# Side-chain swaps in a minibinder against Cadherin-11

The target was a cadherin domain of human Cadherin-11: LAPSYIHEVQENAAAGTVVGRVHAKDPDAANSPIRYSIDRHTDLDRFFTINPEDGFIKTTKPLDREETAWLNITVFAAEIHNRHQEAKVPVAIRVLDVNDNAP

The starting design was a 78-residue minibinder: SELLRILQIIIEENSNLTMLEIEIKEEIDSNGERVARAKGLFRDKDGELWRDYFYFYYDKEKGQWVEDEPYNYYELVQ

Co-folded model of the target and the binder:
């Protein structure tokens, strides 16, 4: 399946900031479209959304690095016409400190 | 209904969300299998509104509805 993804996003970045993209390969070449979604169990606070058609992940609100420096979500990539063809894509998102906690 | 009960369980997994509205539609697909779609309006703890979409199919071997979780989607309401 697709490799793991690691992305970064600045803490306090405005809602709607692009974090990164997931791109699932379709080896069948049948041109069946891929639908992306976030496994809700891995992002209960809904810090992220994903565009179901192109796989771009965006923030929904400013992130608080104090709460966590890393967020690990799972993205589903599923063929629209075949519910048995899905991939689980782990996505790690590092939250960068604007000024870090440097003394 | 059984689907509403399932949805309530799903909602209770996330105490950050409050369901405001839910619409459930059951259909029969081309293979004669029972399927269902739910469209909900939710409010999060920050006061933002979300439109959630849930998909289900009836598993005859299990005798129950099963969530087709990879097709679920949610988006902010503008």
């Amino acid at each position: 399946l697709a490799p793991s993804y690691i992305h970064e996003v600045q803490e306090n970045a405005a809602a709607g900031t692009v974090v990164g993209r997931v791109h699932a390969k379709d080896p069948d070449a049948a041109n069946s479209p891929i639908r992306y979604s976030i496994d809700r169990h891995t992002d209960l606070d809904r810090f992220f959304t994903i565009n179901p058609e192109d796989g771009f992940i965006k923030t929904t609100k400013p992130l608080d690095r104090e709460e966590t420096a890393w967020l690990n979500i799972t993205v589903f990539a599923a063929e629209i016409h075949n519910r048995h063809q899905e991939a689980k894509v782990p996505v790690a998102i590092r939250v960068l400190d604007v000024n870090d906690n440097a003394p | 209904s059984e689907l509403l009960r399932i949805l309530q369980i799903i909602i209770e997994e996330n105490s950050n969300l409050t369901m405001l509205e839910i619409e459930i539609k059951e259909e029969i697909d081309s293979n004669g299998e029972r399927v269902a779609r739910a469209k909900g309006l939710f409010r999060d703890k920050d006061g933002e509104l979300w439109r959630d979409y849930f998909y289900f199919y009836y598993d005859k071997e299990k005798g129950q509805w099963v969530e087709d979780e990879p097709y679920n989607y949610y988006e902010l309401v503008q």

All structures and changes in binding were computed, not measured.

## The binder's 68–73 loop and third strand

In the first trial, the variant combining Pro70Ala, Asn72Gly and Tyr73Glu showed better predicted binding. Within this binder loop, Ala70 kept the proline's contacts and Gly72 remained marginal. Position 73 exchanged packing on target Pro52 for a salt bridge with target Arg35 and a backbone hydrogen bond to target Arg40, which binder residues 52–54 also engaged. An acid plausibly suited this basic surface, although no swap was isolated. All three were carried forward.

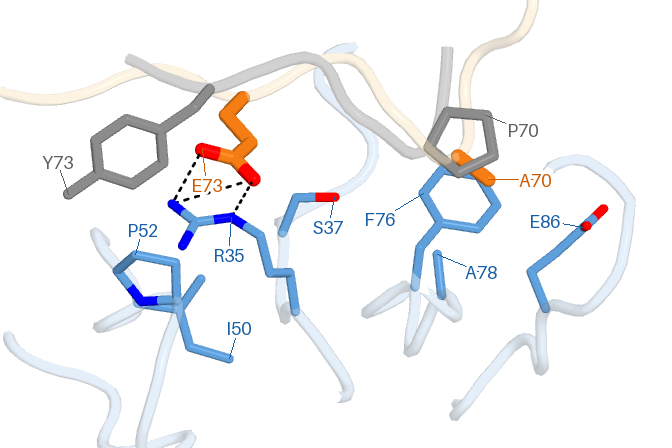
Pro70Ala and Tyr73Glu near target Arg35, Ser37, Pro52 and Phe76, with old side chains gray, new ones orange and target residues blue. Dashes in these pictures mark polar contacts in a single prediction; a bond that most other predictions lack is treated as absent in the text.

For Asp52Glu with Glu73Gly, the computed result was weaker binding than the parent sequence. On the binder's third strand, Glu52 preserved the salt bridges with target Arg40 and Arg46, whereas Gly73 gave up the bonds to target Arg35 and Arg40. Removing the loop's acid therefore seemed the likelier cause.

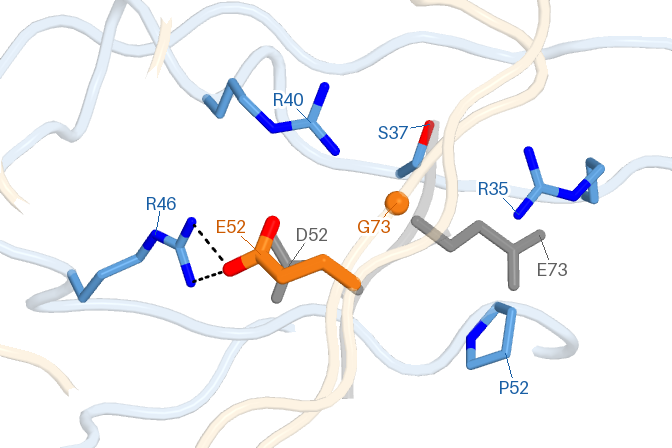
Glu73Gly and Asp52Glu beside target Arg35, Arg40 and Arg46.

For Trp50Met with Gly72Gln, the predicted verdict was strongly unfavorable. Binder Trp50, also on the third strand, had lain against target Arg46, Thr49 and Thr60, and methionine lost Thr49. Gln72 gained a hydrogen bond to the backbone of target Arg40, but the salt bridge from binder Asp46 to target Lys61 disappeared. A flexible chain may have been a poor substitute for the broad indole ring.

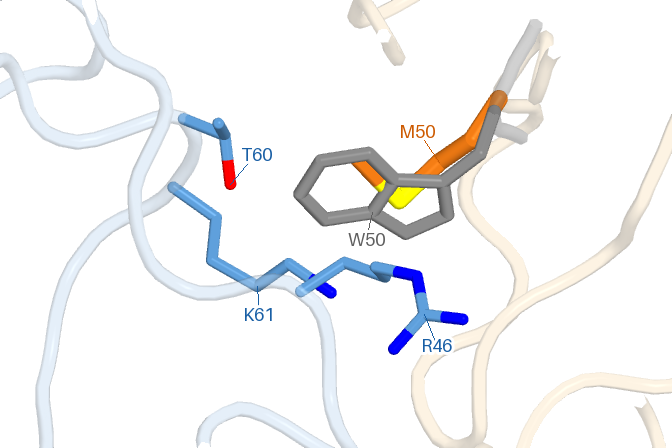
Trp50Met near target Arg46, Thr60 and Lys61, with the old binder laid onto the new pose.

In terms of predicted binding, combining Leu41Ile, Glu69Leu and Glu73Tyr was a step backward from the parent sequence. Binder position 41 made no stable target contact. Leu69 removed a like charge near target Asp39 but lost a hydrogen bond to target His41. Tyr73 returned to target Pro52 at the expense of the Arg35 salt bridge, and binder residues 52, 53 and 73 lost bonds to target Arg40, again suggesting that Glu73 mattered.

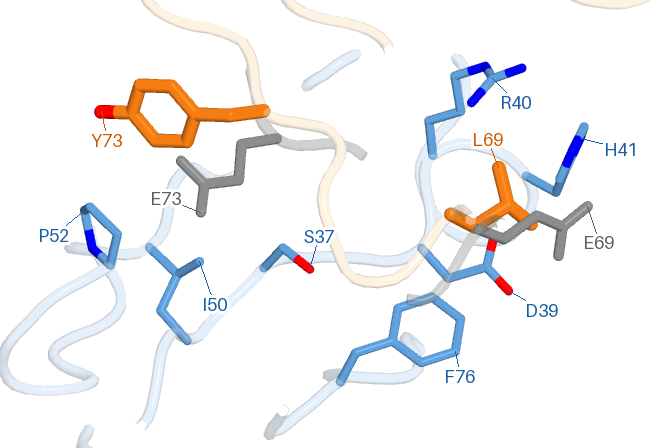
Glu69Leu and Glu73Tyr near target Asp39, Arg40, His41, Pro52 and Phe76.

## Around target Asp45 and His41

The Asn16Asp variant showed far poorer predicted binding. In a binder loop, Asn16 had hydrogen-bonded to target Asp45, whereas aspartate only grazed target Leu44. The swap replaced a hydrogen-bond donor with a negative charge beside another acid, making repulsion a likely explanation. The salt bridge from binder Glu67 to target Arg40 was also lost.

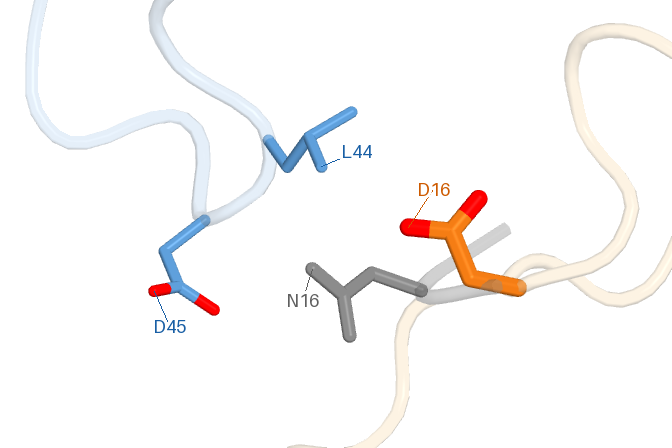
Asn16Asp beside target Leu44 and Asp45.

Computation for Lys45Gln with Tyr55Trp gave tighter binding to the target. The binder's loop residue 45 lost its salt bridge with target Asp45, and neither aromatic residue at strand position 55 made steady contact. Apart from a new backbone hydrogen bond from binder Gly72 to target Ser37, the contacts offered little explanation. Both swaps entered the parent sequence.

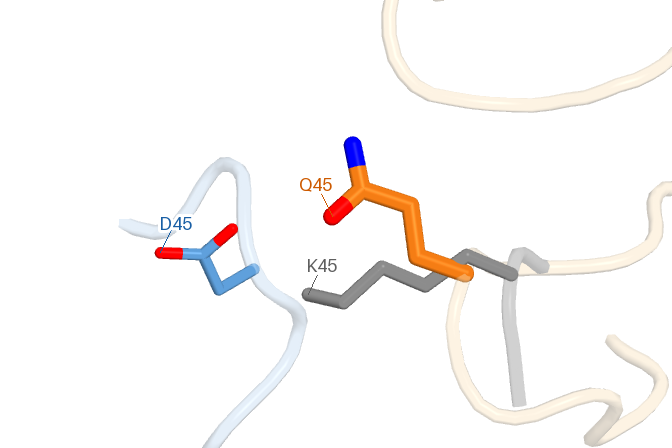
Lys45Gln beside target Asp45.

For Ser15Tyr, the predicted binding verdict was favorable. Serine in the binder's helix had made no lasting contact, but the larger ring reached target Arg40 and His41, probably covering more of their flat side chains. Binder Leu17 also settled against target Arg46, and binder Trp55 against target Arg83, although the Gly72 hydrogen bond lapsed. The swap was retained.

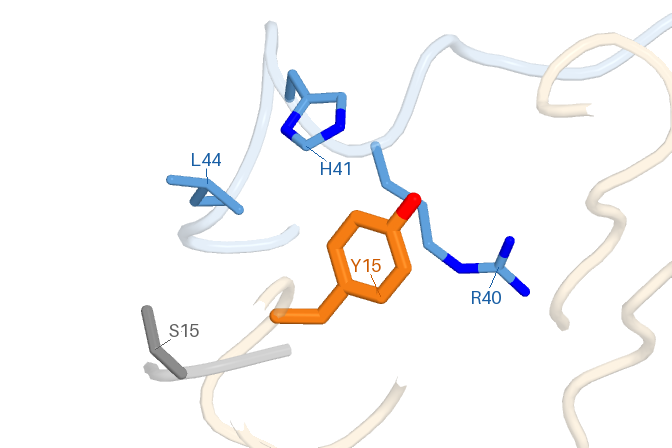
Ser15Tyr near target Arg40, His41 and Leu44.

## The binder's sheet and the edge facing target His41

In modelled binding, Glu27Gly was a large step backward from the parent sequence. Neither residue at this site on the binder's first strand engaged the target, so the contacts did not explain the result. Glycine favors strands poorly and may have weakened the sheet supporting the interface.

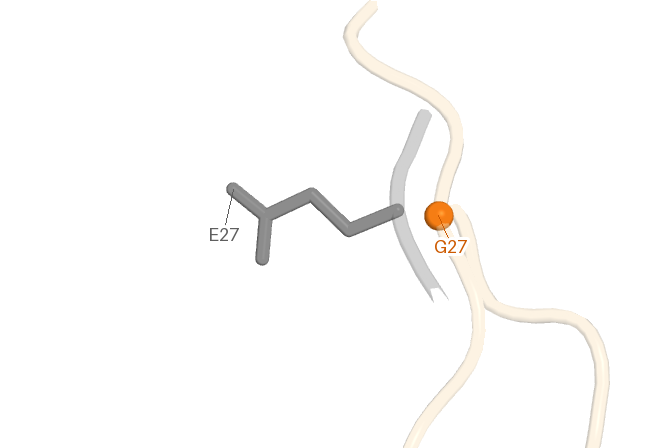
Glu27Gly, with no target residue close enough to be drawn.

The variant pairing Arg37Val with Glu69Lys showed much poorer predicted binding. Binder position 37, on the second strand, had no steady target contact before or after. Lys69 kept the hydrogen bond to target His41, packed against target His41 and Phe76, and ended the like-charge pairing with target Asp39. These apparently helpful changes left the loss unexplained.

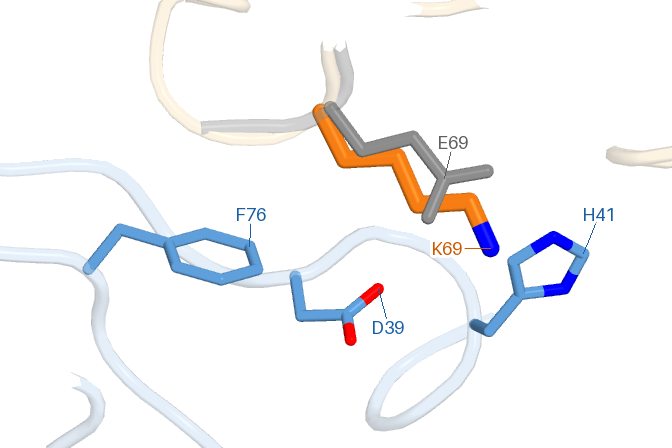
Glu69Lys near target Asp39, His41 and Phe76.

Computed binding for Asn14Glu, Met19Ile and Glu69Lys together was weaker. In the binder's helix, Glu14 turned a glancing contact with target His41 into packing and a hydrogen bond, while strand position 19 remained unengaged. Lys69 behaved as before, and binder Tyr71 lost its hydrogen bond to the backbone of target Arg83. This trial alone could not separate the three swaps.

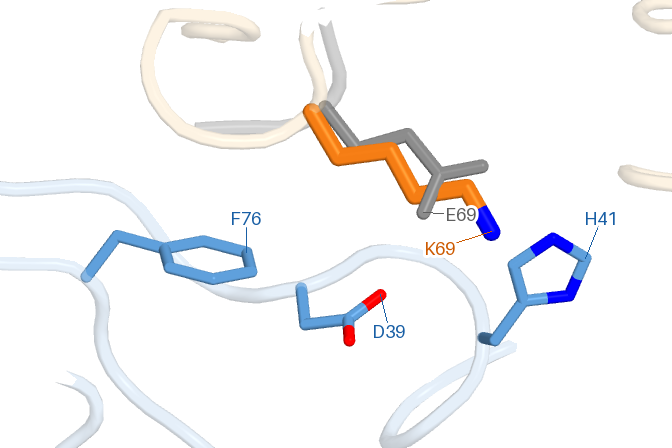
Glu69Lys in the triple variant, with target Asp39, His41 and Phe76.

For Asn14Glu alone, the predicted verdict was unfavorable. Asparagine had brushed target His41 and Leu44, and glutamate packed against His41 without a hydrogen bond. This swap could thus have accounted for the preceding loss. The contacts gave no clear reason, though an added charge near the target's acidic 43–45 loop may have been costly.

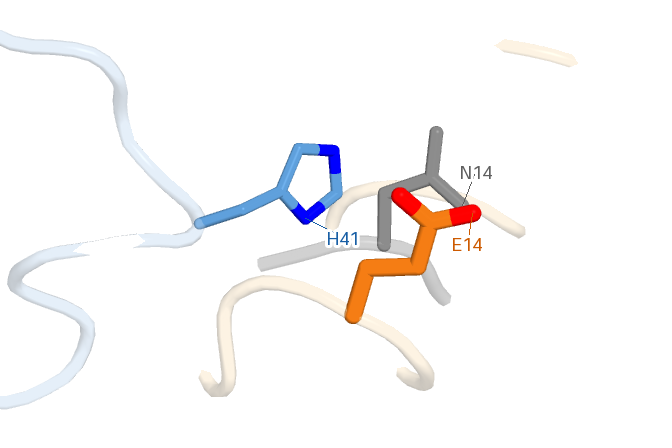
Asn14Glu beside target His41.

In predicted binding, the combination of Asn14Thr, Phe54Gln and Trp55Gln fell far behind the parent sequence. Binder Thr14 stayed peripheral. On the third strand, Gln54 still lay against target Arg40, but Gln55 largely withdrew from target Arg83, and the binder lost its packing on target Thr49 and its salt bridge with target Lys61. Removing adjacent aromatic residues may have disturbed both the interface and the binder's own packing.

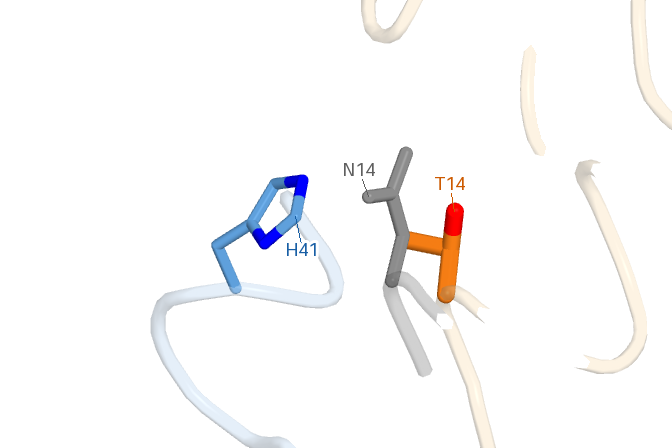
Asn14Thr beside target His41.

The Lys39Glu variant showed essentially unchanged predicted binding. This position on the binder's second strand made no persistent target contact with either charge, which probably explained its tolerance. The parent sequence kept lysine.

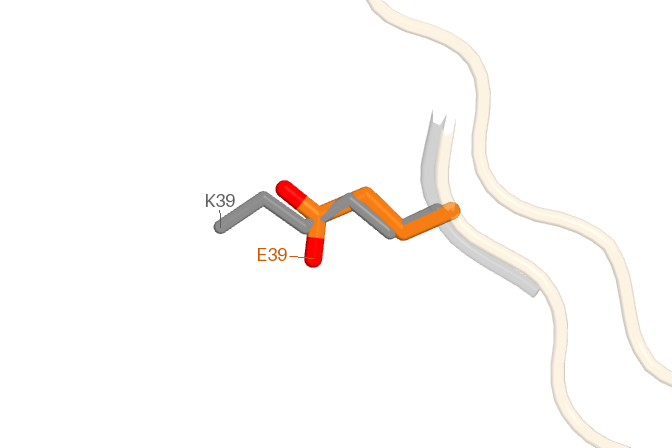
Lys39Glu, with no target residue near enough to appear.

## The surfaces at target Phe76 and Thr49

For Trp55Tyr, Glu69His and Gly72Ser together, computation gave much weaker binding. Binder Tyr55 lost the tryptophan's contact with target Arg83, while Ser72 gained a hydrogen bond to target Arg40. His69 left target His41 and took over the contacts with target Ser37, Phe76 and Glu86 from binder Ala70. This suggested that the loop had slipped along the target, though no single swap could be blamed.

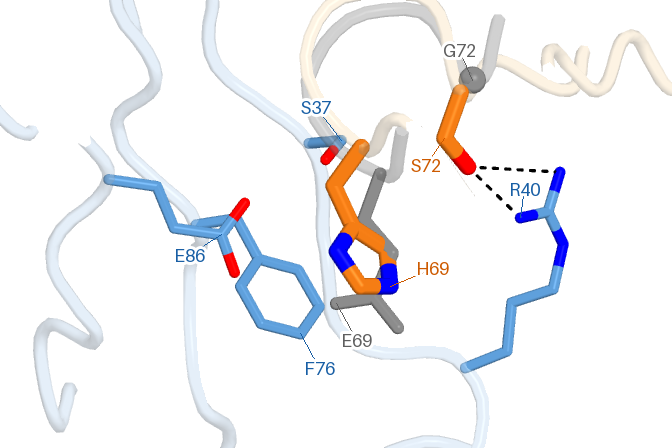
Glu69His and Gly72Ser near target Ser37, Arg40, Phe76 and Glu86, with the old binder laid onto the new pose.

For Tyr15Ser, Trp50Asp and Glu69Tyr together, the predicted verdict was strongly unfavorable. The variant could not be placed reliably on the target, so its contacts were unknown. It lacked the rings that had covered target Arg40 and His41 on one side and Arg46, Thr49 and Thr60 on the other, a plausible cause, although Tyr69 may have contributed.

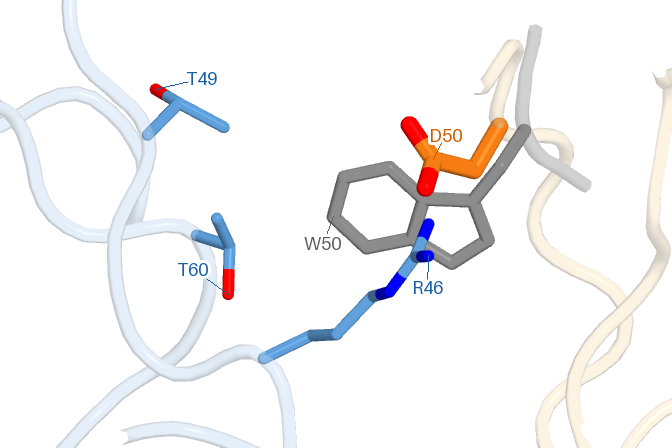
Trp50Asp near target Arg46, Thr49 and Thr60, with the variant laid onto the earlier design's pose.

In terms of predicted binding, Trp50Tyr was a large step backward from the parent sequence. Tyrosine retained contact with target Arg46 but lost Thr49 and Thr60, and new contacts from binder Asp44 and Tyr74 did not compensate. This isolated swap suggested that the patch required the full breadth of the indole, consistent with the methionine and aspartate variants.

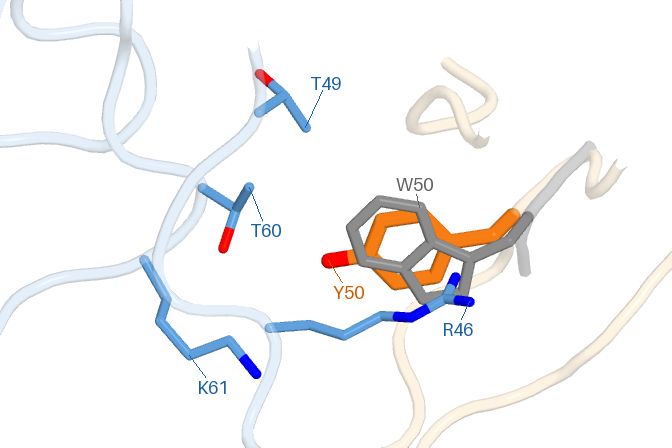
Trp50Tyr near target Arg46, Thr49, Thr60 and Lys61.

## The interface as a whole

The best design carried Ser15Tyr, Lys45Gln, Tyr55Trp, Pro70Ala, Asn72Gly and Tyr73Glu. It was predicted to bind far better than the starting design, through a confidently modelled interface.

Its sequence was: SELLRILQIIIEENYNLTMLEIEIKEEIDSNGERVARAKGLFRDQDGELWRDYFWFYYDKEKGQWVEDEAYGEYELVQ

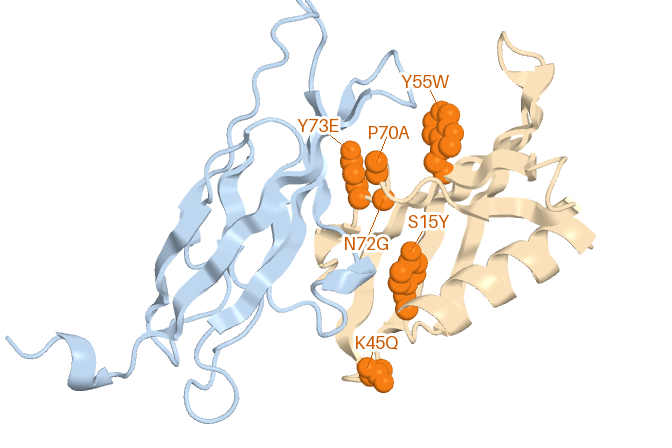
The final complex, with the target pale blue, the binder pale orange and side chains differing from the start as orange spheres.

The predictions favored a binder that met the target's arginines with both rings and acids. Single swaps supported tryptophan at binder position 50, across target Arg46, Thr49 and Thr60, and tyrosine at 15, against target Arg40 and His41. Binder Phe54 and Tyr74 also covered target Arg40, while Trp55, Tyr57 and Tyr71 gathered around target Arg83. Among the binder's acids, Asp52 paired with target Arg40 and Arg46, Glu67 with Arg40, Glu73 with Arg35, Glu33 and Asp68 with Arg83, and Asp46 with Lys61. Small residues at binder positions 70 and 72 and glutamate at 69 and 73 were favored only on the evidence of combined swaps.

The predictions disfavored smaller side chains at binder position 50, acids at 14 or 16, glycine at 27 and, less certainly, removal of the rings at 54 and 55. They favored keeping these aromatic and charged contacts, and apparently the sheet beneath them, over gaining isolated hydrogen bonds.